Engineer: What surface does this 64-residue minibinder cover? Its target is an oxidoreductase from an Anaerolineae bacterium, possibly a single domain.

Target: MSETLYELAGGAAGMQRLASIFYRYVFNDPLMVPLFENPDDDHVGRMALFLGEYFGGPREHTKQRGGFYTAVAVHQPLSISDAQRDRWINYMMAACEEANLPQVVIDAFTPFIYSGAHAAQRNSRNGF

Starting binder: MKKKERRKFLLEVLKDTDEEIKAVKKKIKEDKDPILREHYKNLIEFFSREQRDISKQLLKELKE

Computed backbone of the complex, before any changes:
């Protein structure tokens, strides 16, 4: 029986840890803070549910619809700069290392980290 | 966000998720690691669920 990447990454606790580390980096960076409209929102919890489902865990992100894409739509009038995109990528990669994710998890996640950041930037103001 | 801009955004997200599915299908052909192959199958289903949710949002906006 194959383990999922979710299980290899430590399950729900691993997802929470990864997201917590990532948002710690982001909220300590004044360039990144404006991209997140309310620092009191449970950004960590929402990302943890999304990543959990992404890695093959419980479908909690799907159940709680209206989080990810609706939040991105609210931010669409704001242009995401190349620097902000690159910092998002670098902080997520650094968070994967600090969280001690197995290399197989990091390798599988890395292409999506890049494609997702570029797509978010493209969709922010480039289509208008 | 204006209605027209949100509709365009949702359509672009559909395009992006379709590109993710295409990339994952290529990875399935290339990668032999059983753990990664199961992950790629999960991702196809994951992105398909996202597309379905986006399509439902677009339908609601047409009715409203």
């Amino acid at each position: 029986m194959s383990e999922t990447l979710y299980e290899l990454a430590g399950g729900a606790a691993g997802m929470q840890r990864l997201a917590s580390i990532f948002y710690r980096y982001v909220f300590n960076d004044p360039l990144m803070v404006p991209l997140f409209e309310n620092p009191d929102d449970d950004h960590v919890g929402r990302m943890a549910l999304f990543l959990g489902e992404y890695f093959g865990g419980p479908r909690e992100h799907t159940k709680q619809r209206g989080g990810f894409y609706t939040a991105v739509a609210v931010h669409q009038p704001l242009s995401i700069s190349d620097a902000q995109r690159d910092r998002w990528i670098n902080y997520m990669m650094a968070a994967c290392e600090e969280a001690n994710l197995p290399q197989v998890v990091i390798d599988a996640f890395t292409p999506f980290i890049y494609s997702g950041a570029h797509a978010a930037q493209r969709n922010s103001r480039n289509g208008f | 966000m204006k209605k027209k801009e949100r509709r365009k955004f949702l359509l672009e997200v559909l395009k992006d998720t379709d590109e993710e599915i295409k990339a994952v299908k290529k990875k399935i052909k290339e990668d032999k690691d059983p753990i990664l192959r199961e992950h790629y199958k999960n991702l196809i289903e994951f992105f398909s669920r996202e597309q379905r949710d986006i399509s439902k949002q677009l339908l609601k906006e047409l009715k409203e």

Analyst: The binder's two helices lie across a mostly helical surface that mixes aromatic and charged side chains. Every structure and binding change here comes from a computed prediction, with nothing measured.

Engineer: Call the best design so far the template. The first round is E38K, in the binder's second helix, where Glu38 has no lasting target contact. Is predicted binding better or worse?

Analyst: Better, so this becomes the template. Lys38 hydrogen-bonds to the backbone of target Ser2. Lysine can donate to a backbone carbonyl and glutamate cannot, which may explain the gain.

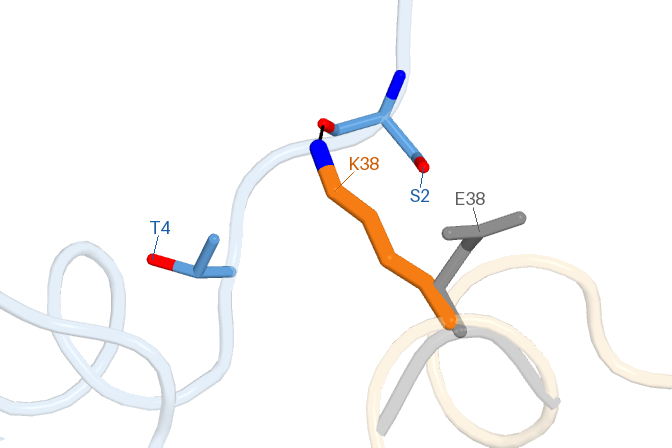
E38K beside target Ser2 and Thr4, with the old side chain gray, the new one orange and target residues blue. These views use one predicted model apiece and draw its polar contacts as dashes; the text follows the consensus of the predictions, so the two can differ.

Engineer: Binder Phe9, in the first helix, rests against target Val72, Asn123 and Phe128. True or false: F9M costs some binding.

Analyst: False; predicted binding is retained, and the template stays. Met9 touches target Ala73 instead, suggesting that this position tolerates different packing.

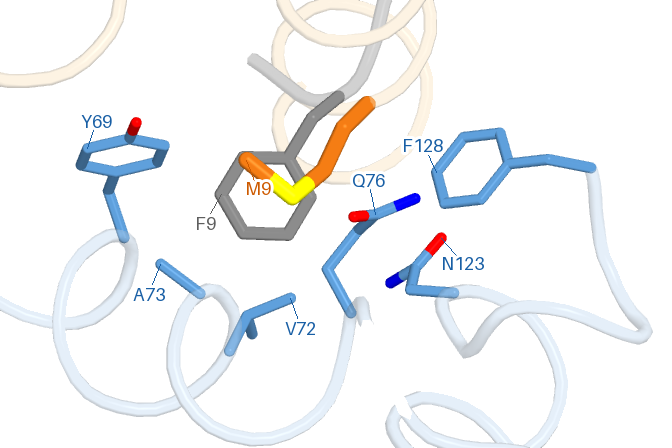
F9M near target Val72, Ala73, Asn123 and Phe128.

Engineer: Binder Glu20 lies against target Phe112 and hydrogen-bonds to Ser115, while binder Leu36 meets target Val104. Does E20S+L36A help or harm?

Analyst: It harms predicted binding greatly and is dropped. Neither new residue can be placed reliably. Shortening both probably removes useful contacts, but their effects cannot be separated.

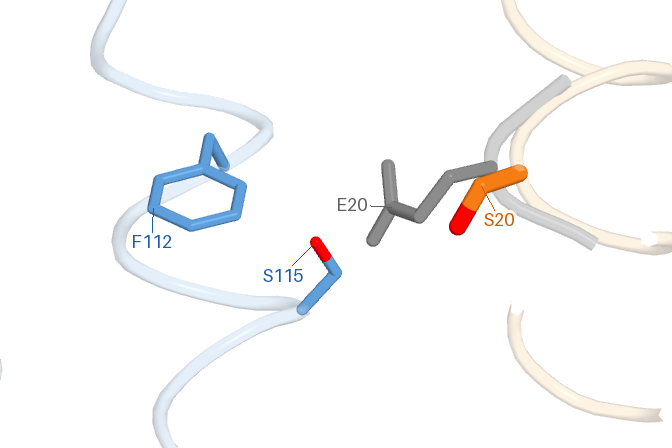
E20S with target Phe112 and Ser115.

Engineer: Ile54, in the binder's second helix, makes no consistent target contact. Is I54M harmful or helpful?

Analyst: Harmful to the modelled complex, so Ile54 stays. Met54 reaches target Tyr69, but binder Met1, Lys8 and Phe9 all lose target Phe128. Those losses may outweigh the new contact.

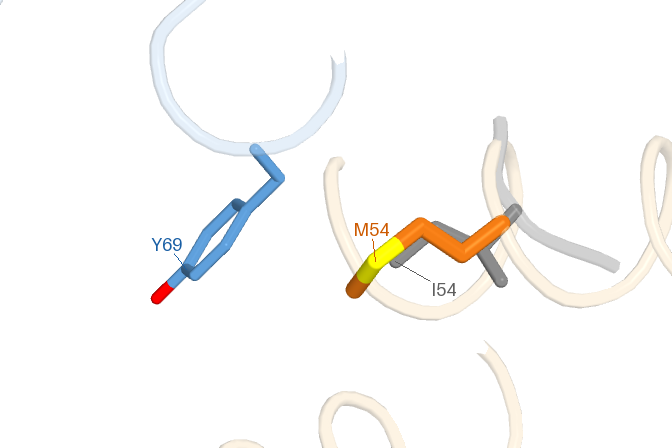
I54M beside target Tyr69.

Engineer: Back to binder Glu20 and its target partners Phe112 and Ser115. Does E20F enhance binding?

Analyst: No, predicted binding is greatly diminished, and Glu20 stays. Phe20 still meets Phe112, but the Ser115 bond disappears and packing shifts elsewhere. The site seems to want both reach and a polar tip: serine lacks the first, phenylalanine the second.

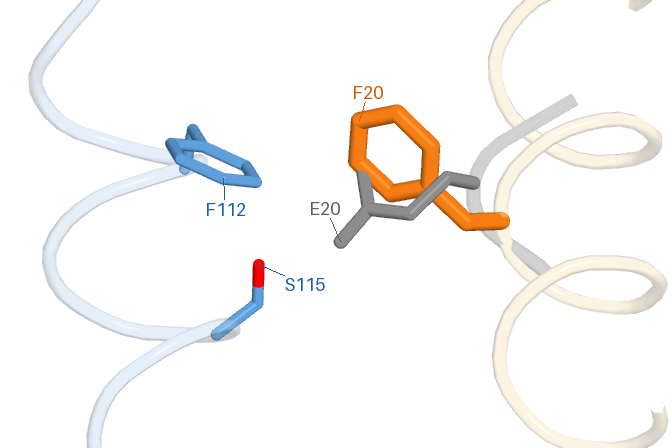
E20F with target Phe112 and Ser115.

Engineer: Binder Glu5 grazes target Gly127 and Phe128, and binder Lys38 bonds to target Ser2. Is E5M+K38Y bad news?

Analyst: Yes, predicted binding falls, and neither is kept. Met5 only brushes Gly127, while Tyr38 lies against target Ser2 and Thr4 without the hydrogen bond. Losing that bond may matter, though binder Met1 and Lys8 also lose contacts and either mutation could be responsible.

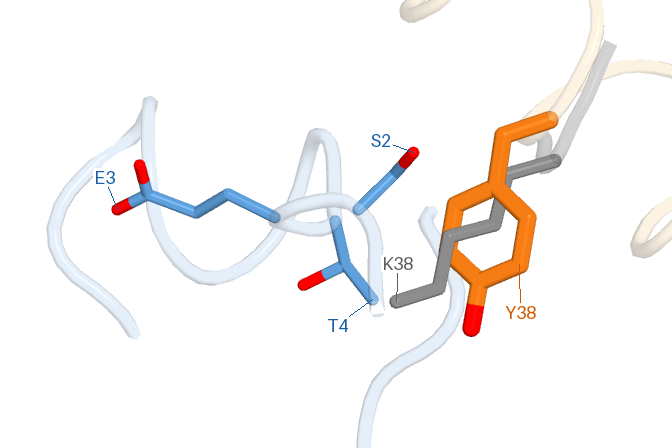
K38Y beside target Ser2, Glu3 and Thr4.

Engineer: Glu50, in the binder's second helix, hydrogen-bonds to target His61. Does E50A leave binding better or worse?

Analyst: Better in the prediction, and it joins the template. Ala50 sits against target Phe68, as does binder Thr17, while binder Phe9 and Val13 gain target Gln76 and Val72 respectively. A small nonpolar side chain probably accommodates the Phe68 ring better than a charged one.

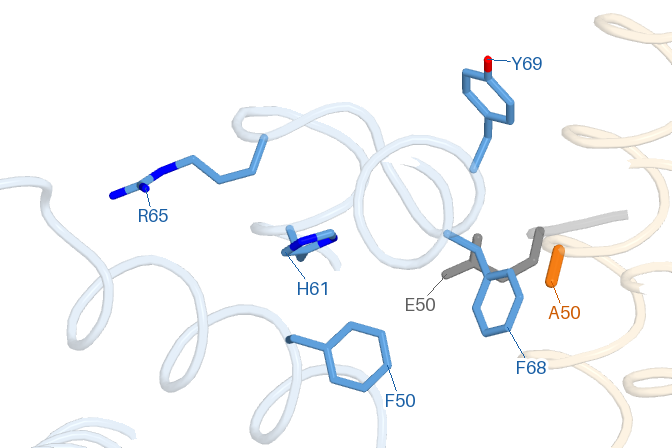
E50A among target Phe50, His61, Arg65, Phe68 and Tyr69.

Engineer: Binder Pro34 skims target Ser2, and binder Phe46 nestles among target Phe50, Glu53, Tyr54 and Phe68. True or false: P34S+F46M costs binding.

Analyst: True, the predicted loss is large, and the pair is dropped. Ser34 has no stable contact, Met46 keeps only Tyr54, and binder Lys38 and Asp53 lose their bonds to the target backbone. The aromatic cluster probably prefers a ring, although removing proline could also alter the second helix.

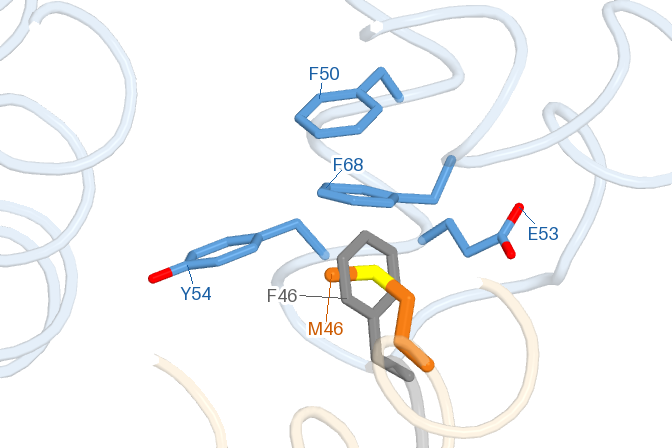
F46M among target Phe50, Glu53, Tyr54 and Phe68.

Engineer: Binder Asp53 touches target Tyr69 and hydrogen-bonds to its backbone. Does D53V help or harm?

Analyst: It harms predicted binding, so Asp53 stays. Val53 scarcely reaches Tyr69, and its side chain cannot hydrogen-bond, which plausibly accounts for the loss.

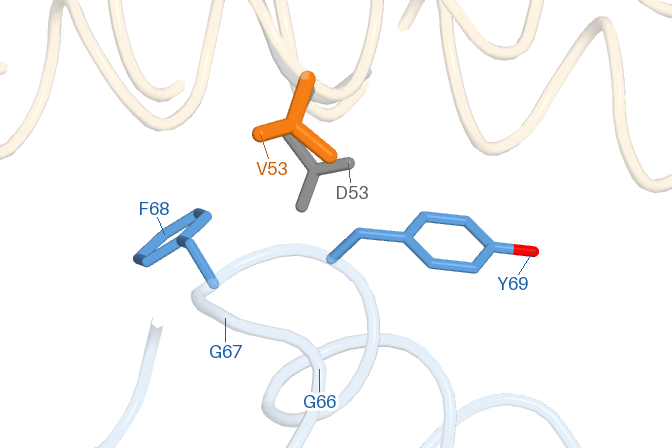
D53V near target Gly66, Gly67, Phe68 and Tyr69.

Engineer: One turn along, binder Gln57 also leans on target Tyr69. Is Q57K harmful or helpful?

Analyst: Helpful, by the prediction, and it enters the template. Lys57 keeps the contact and binder Phe9 gains Tyr69, although Asp53 loses its hydrogen bond, so that bond appears dispensable here. Lysine's long chain and positive charge may suit the aromatic ring.

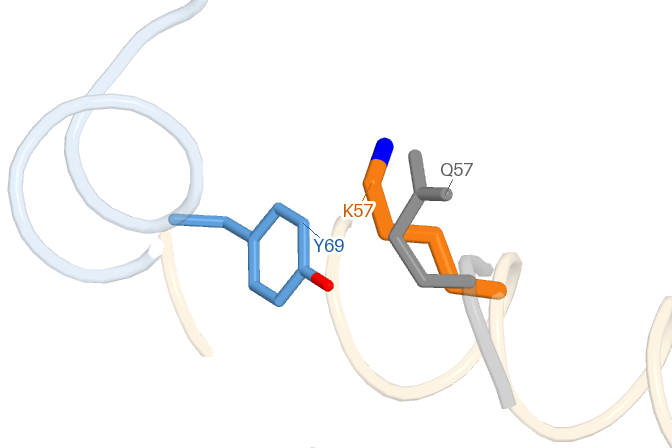
Q57K beside target Tyr69.

Engineer: Binder Arg7 has no regular target partner, and binder Asn42 hydrogen-bonds to the backbone of target Tyr54. Does R7I+N42H enhance binding?

Analyst: Yes, predicted binding is enhanced, and both carry forward. Ile7 still has no partner. His42 bonds to the backbones of target Glu53, Tyr54 and Gly56 and rests on Gly56, while binder Glu45 and Arg49 lose their respective salt bridges to target Arg59 and Glu53. Histidine's bonds are a plausible cause, but neither mutation is tested alone.

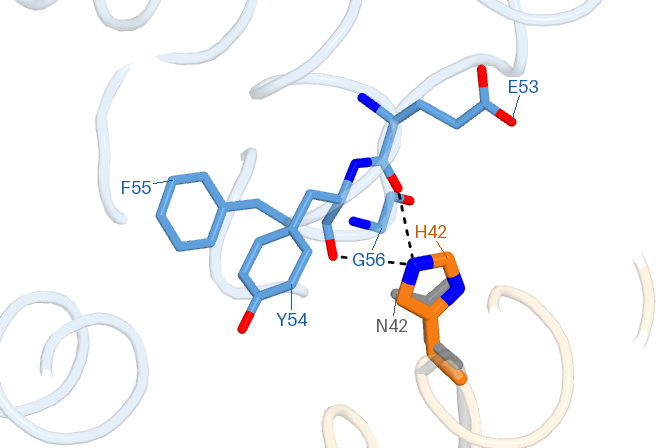
N42H with target Glu53, Tyr54, Phe55 and Gly56.

Engineer: Val24, in the binder's first helix, lies clear of the target. Is V24N bad news?

Analyst: Neither good nor bad for predicted binding, so the template stands. Asn24 also makes no contact, which is probably why it matters little.

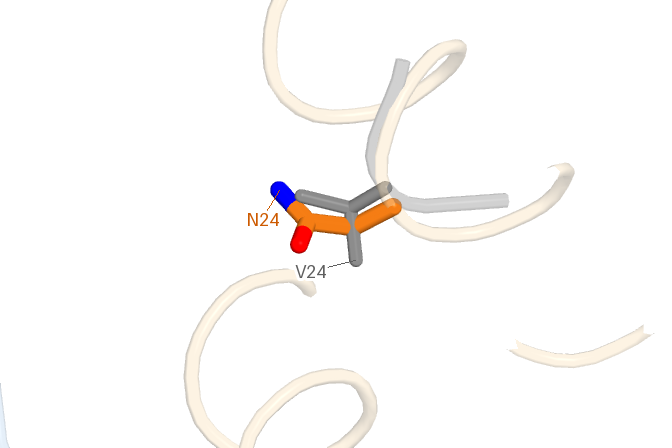
V24N, with no target residue close enough to draw.

Engineer: Binder Phe9 now touches target Tyr69, Val72, Ala73, Gln76 and Asn123, and binder Glu12 touches target Phe128. Is F9Y+E12S better or worse?

Analyst: Neither; predicted binding looks about equal, and the pair is not kept. Tyr9 hydrogen-bonds to the Val72 backbone and reaches Phe128, while Ser12 keeps Phe128 and bonds to Asn123. The new bonds may merely replace bonds to water.

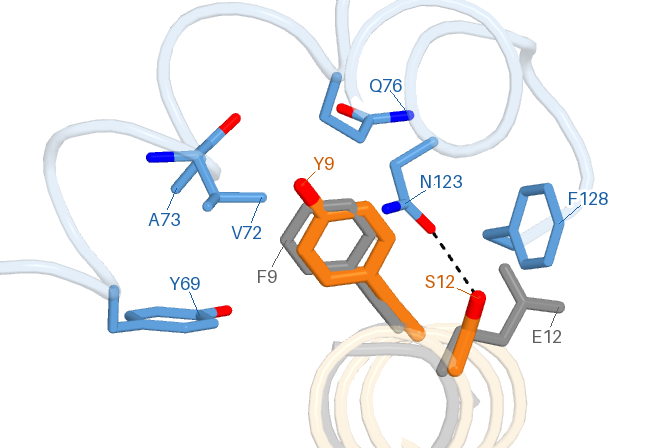
F9Y+E12S near target Val72, Asn123 and Phe128.

Engineer: Binder Leu36 sits against target Val104. True or false: L36F costs binding.

Analyst: True, predicted binding drops, and Leu36 stays. Phe36 keeps Val104 and adds target Asp107 and Ala108, so the contacts alone don't explain the loss.

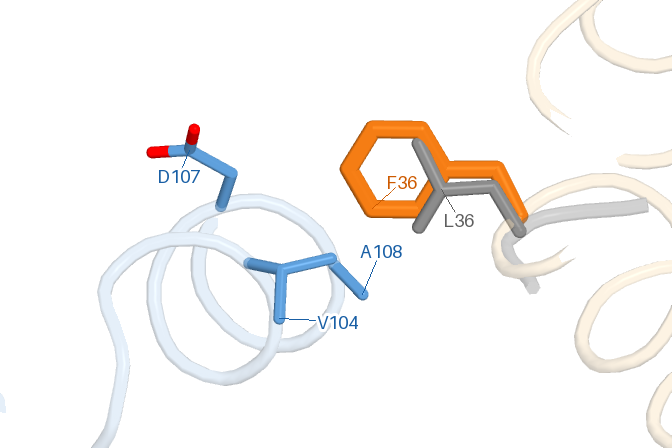
L36F beside target Val104, Asp107 and Ala108.

Engineer: Lys27, in the binder's first helix, just brushes target Pro111. Does K27W help or harm?

Analyst: Neither, really, in the prediction, so the template is unchanged. Trp27 settles against Pro111, but that contact may be too peripheral to matter.

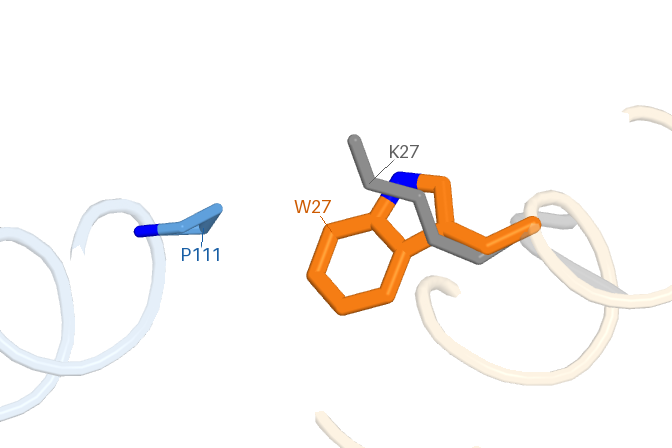
K27W beside target Pro111.

Engineer: Binder Val13 meets target Tyr69 and Val72. Is V13I harmful or helpful?

Analyst: Roughly neutral as modelled, and Val13 stays. Ile13 keeps both and adds target Phe68, suggesting that valine already fills the space adequately.

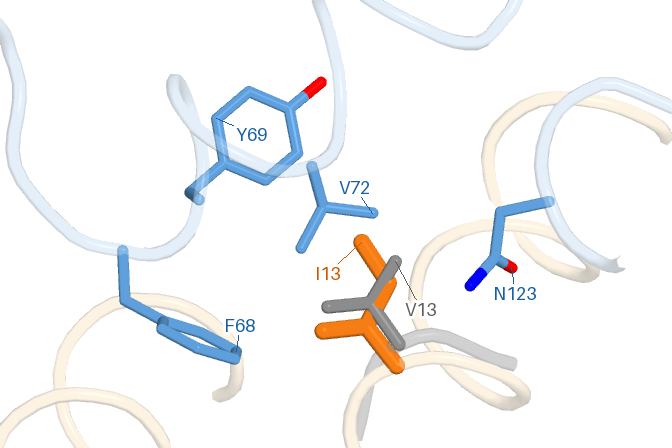
V13I among target Phe68, Tyr69, Val72 and Asn123.

Engineer: Binder Phe9 still touches target Tyr69, Val72, Ala73, Gln76 and Asn123. Does F9Y alone enhance binding?

Analyst: No, predicted binding is essentially unaltered, and Phe9 stays. Tyr9 keeps most of that packing and bonds to the backbones of Val72 and Asn123. Stripping water from its hydroxyl may cancel the benefit.

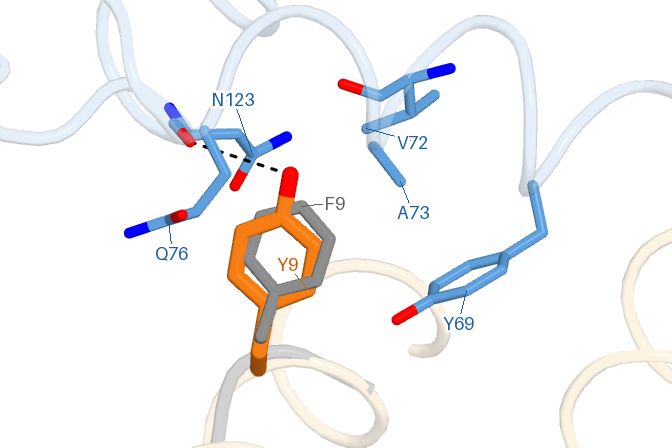
F9Y among target Tyr69, Val72, Ala73, Gln76 and Asn123.

Engineer: Which design comes out best across the rounds?

Analyst: The one carrying R7I+E38K+N42H+E50A+Q57K. It is predicted to bind far better than the start, with a confidently modelled interface.

Final binder: MKKKERIKFLLEVLKDTDEEIKAVKKKIKEDKDPILRKHYKHLIEFFSRAQRDISKKLLKELKE

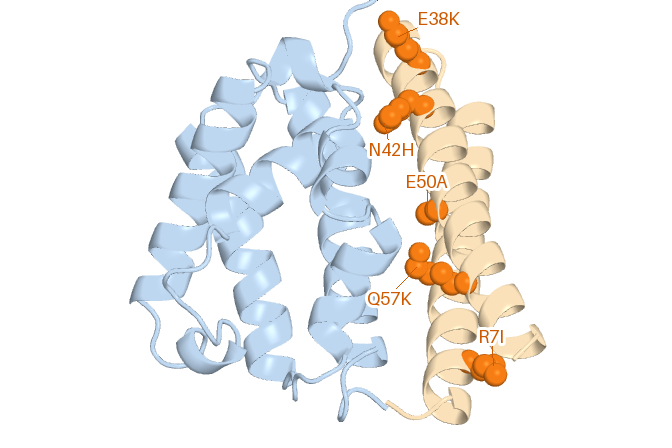
The final complex, with the target pale blue, the binder pale orange and side chains that differ from the start as orange spheres.

Engineer: So what does this target want from a binder?

Analyst: The predictions favor nonpolar packing against its aromatic residues: binder Phe46 among target Phe50, Tyr54 and Phe68, a small Ala50 against Phe68, and Phe9 and Val13 over target Tyr69 and Val72. Around that core they favor well-placed polar side chains: binder Glu20 reaching target Ser115, Lys38 bonding to target Ser2, and Lys57 beside target Tyr69, with Asp53 retained. Binder His42 also appears to suit the target backbone around Tyr54, though the evidence for it and for Phe46 comes from paired mutations.

They argue against phenylalanine at binder position 20 or 36, valine at 53 and methionine at 54, and against the pairs E20S+L36A, P34S+F46M and E5M+K38Y. Binder positions 9, 13, 24 and 27 tolerate the substitutions tried without gaining from them, so an extra contact alone is no reason to expect tighter binding.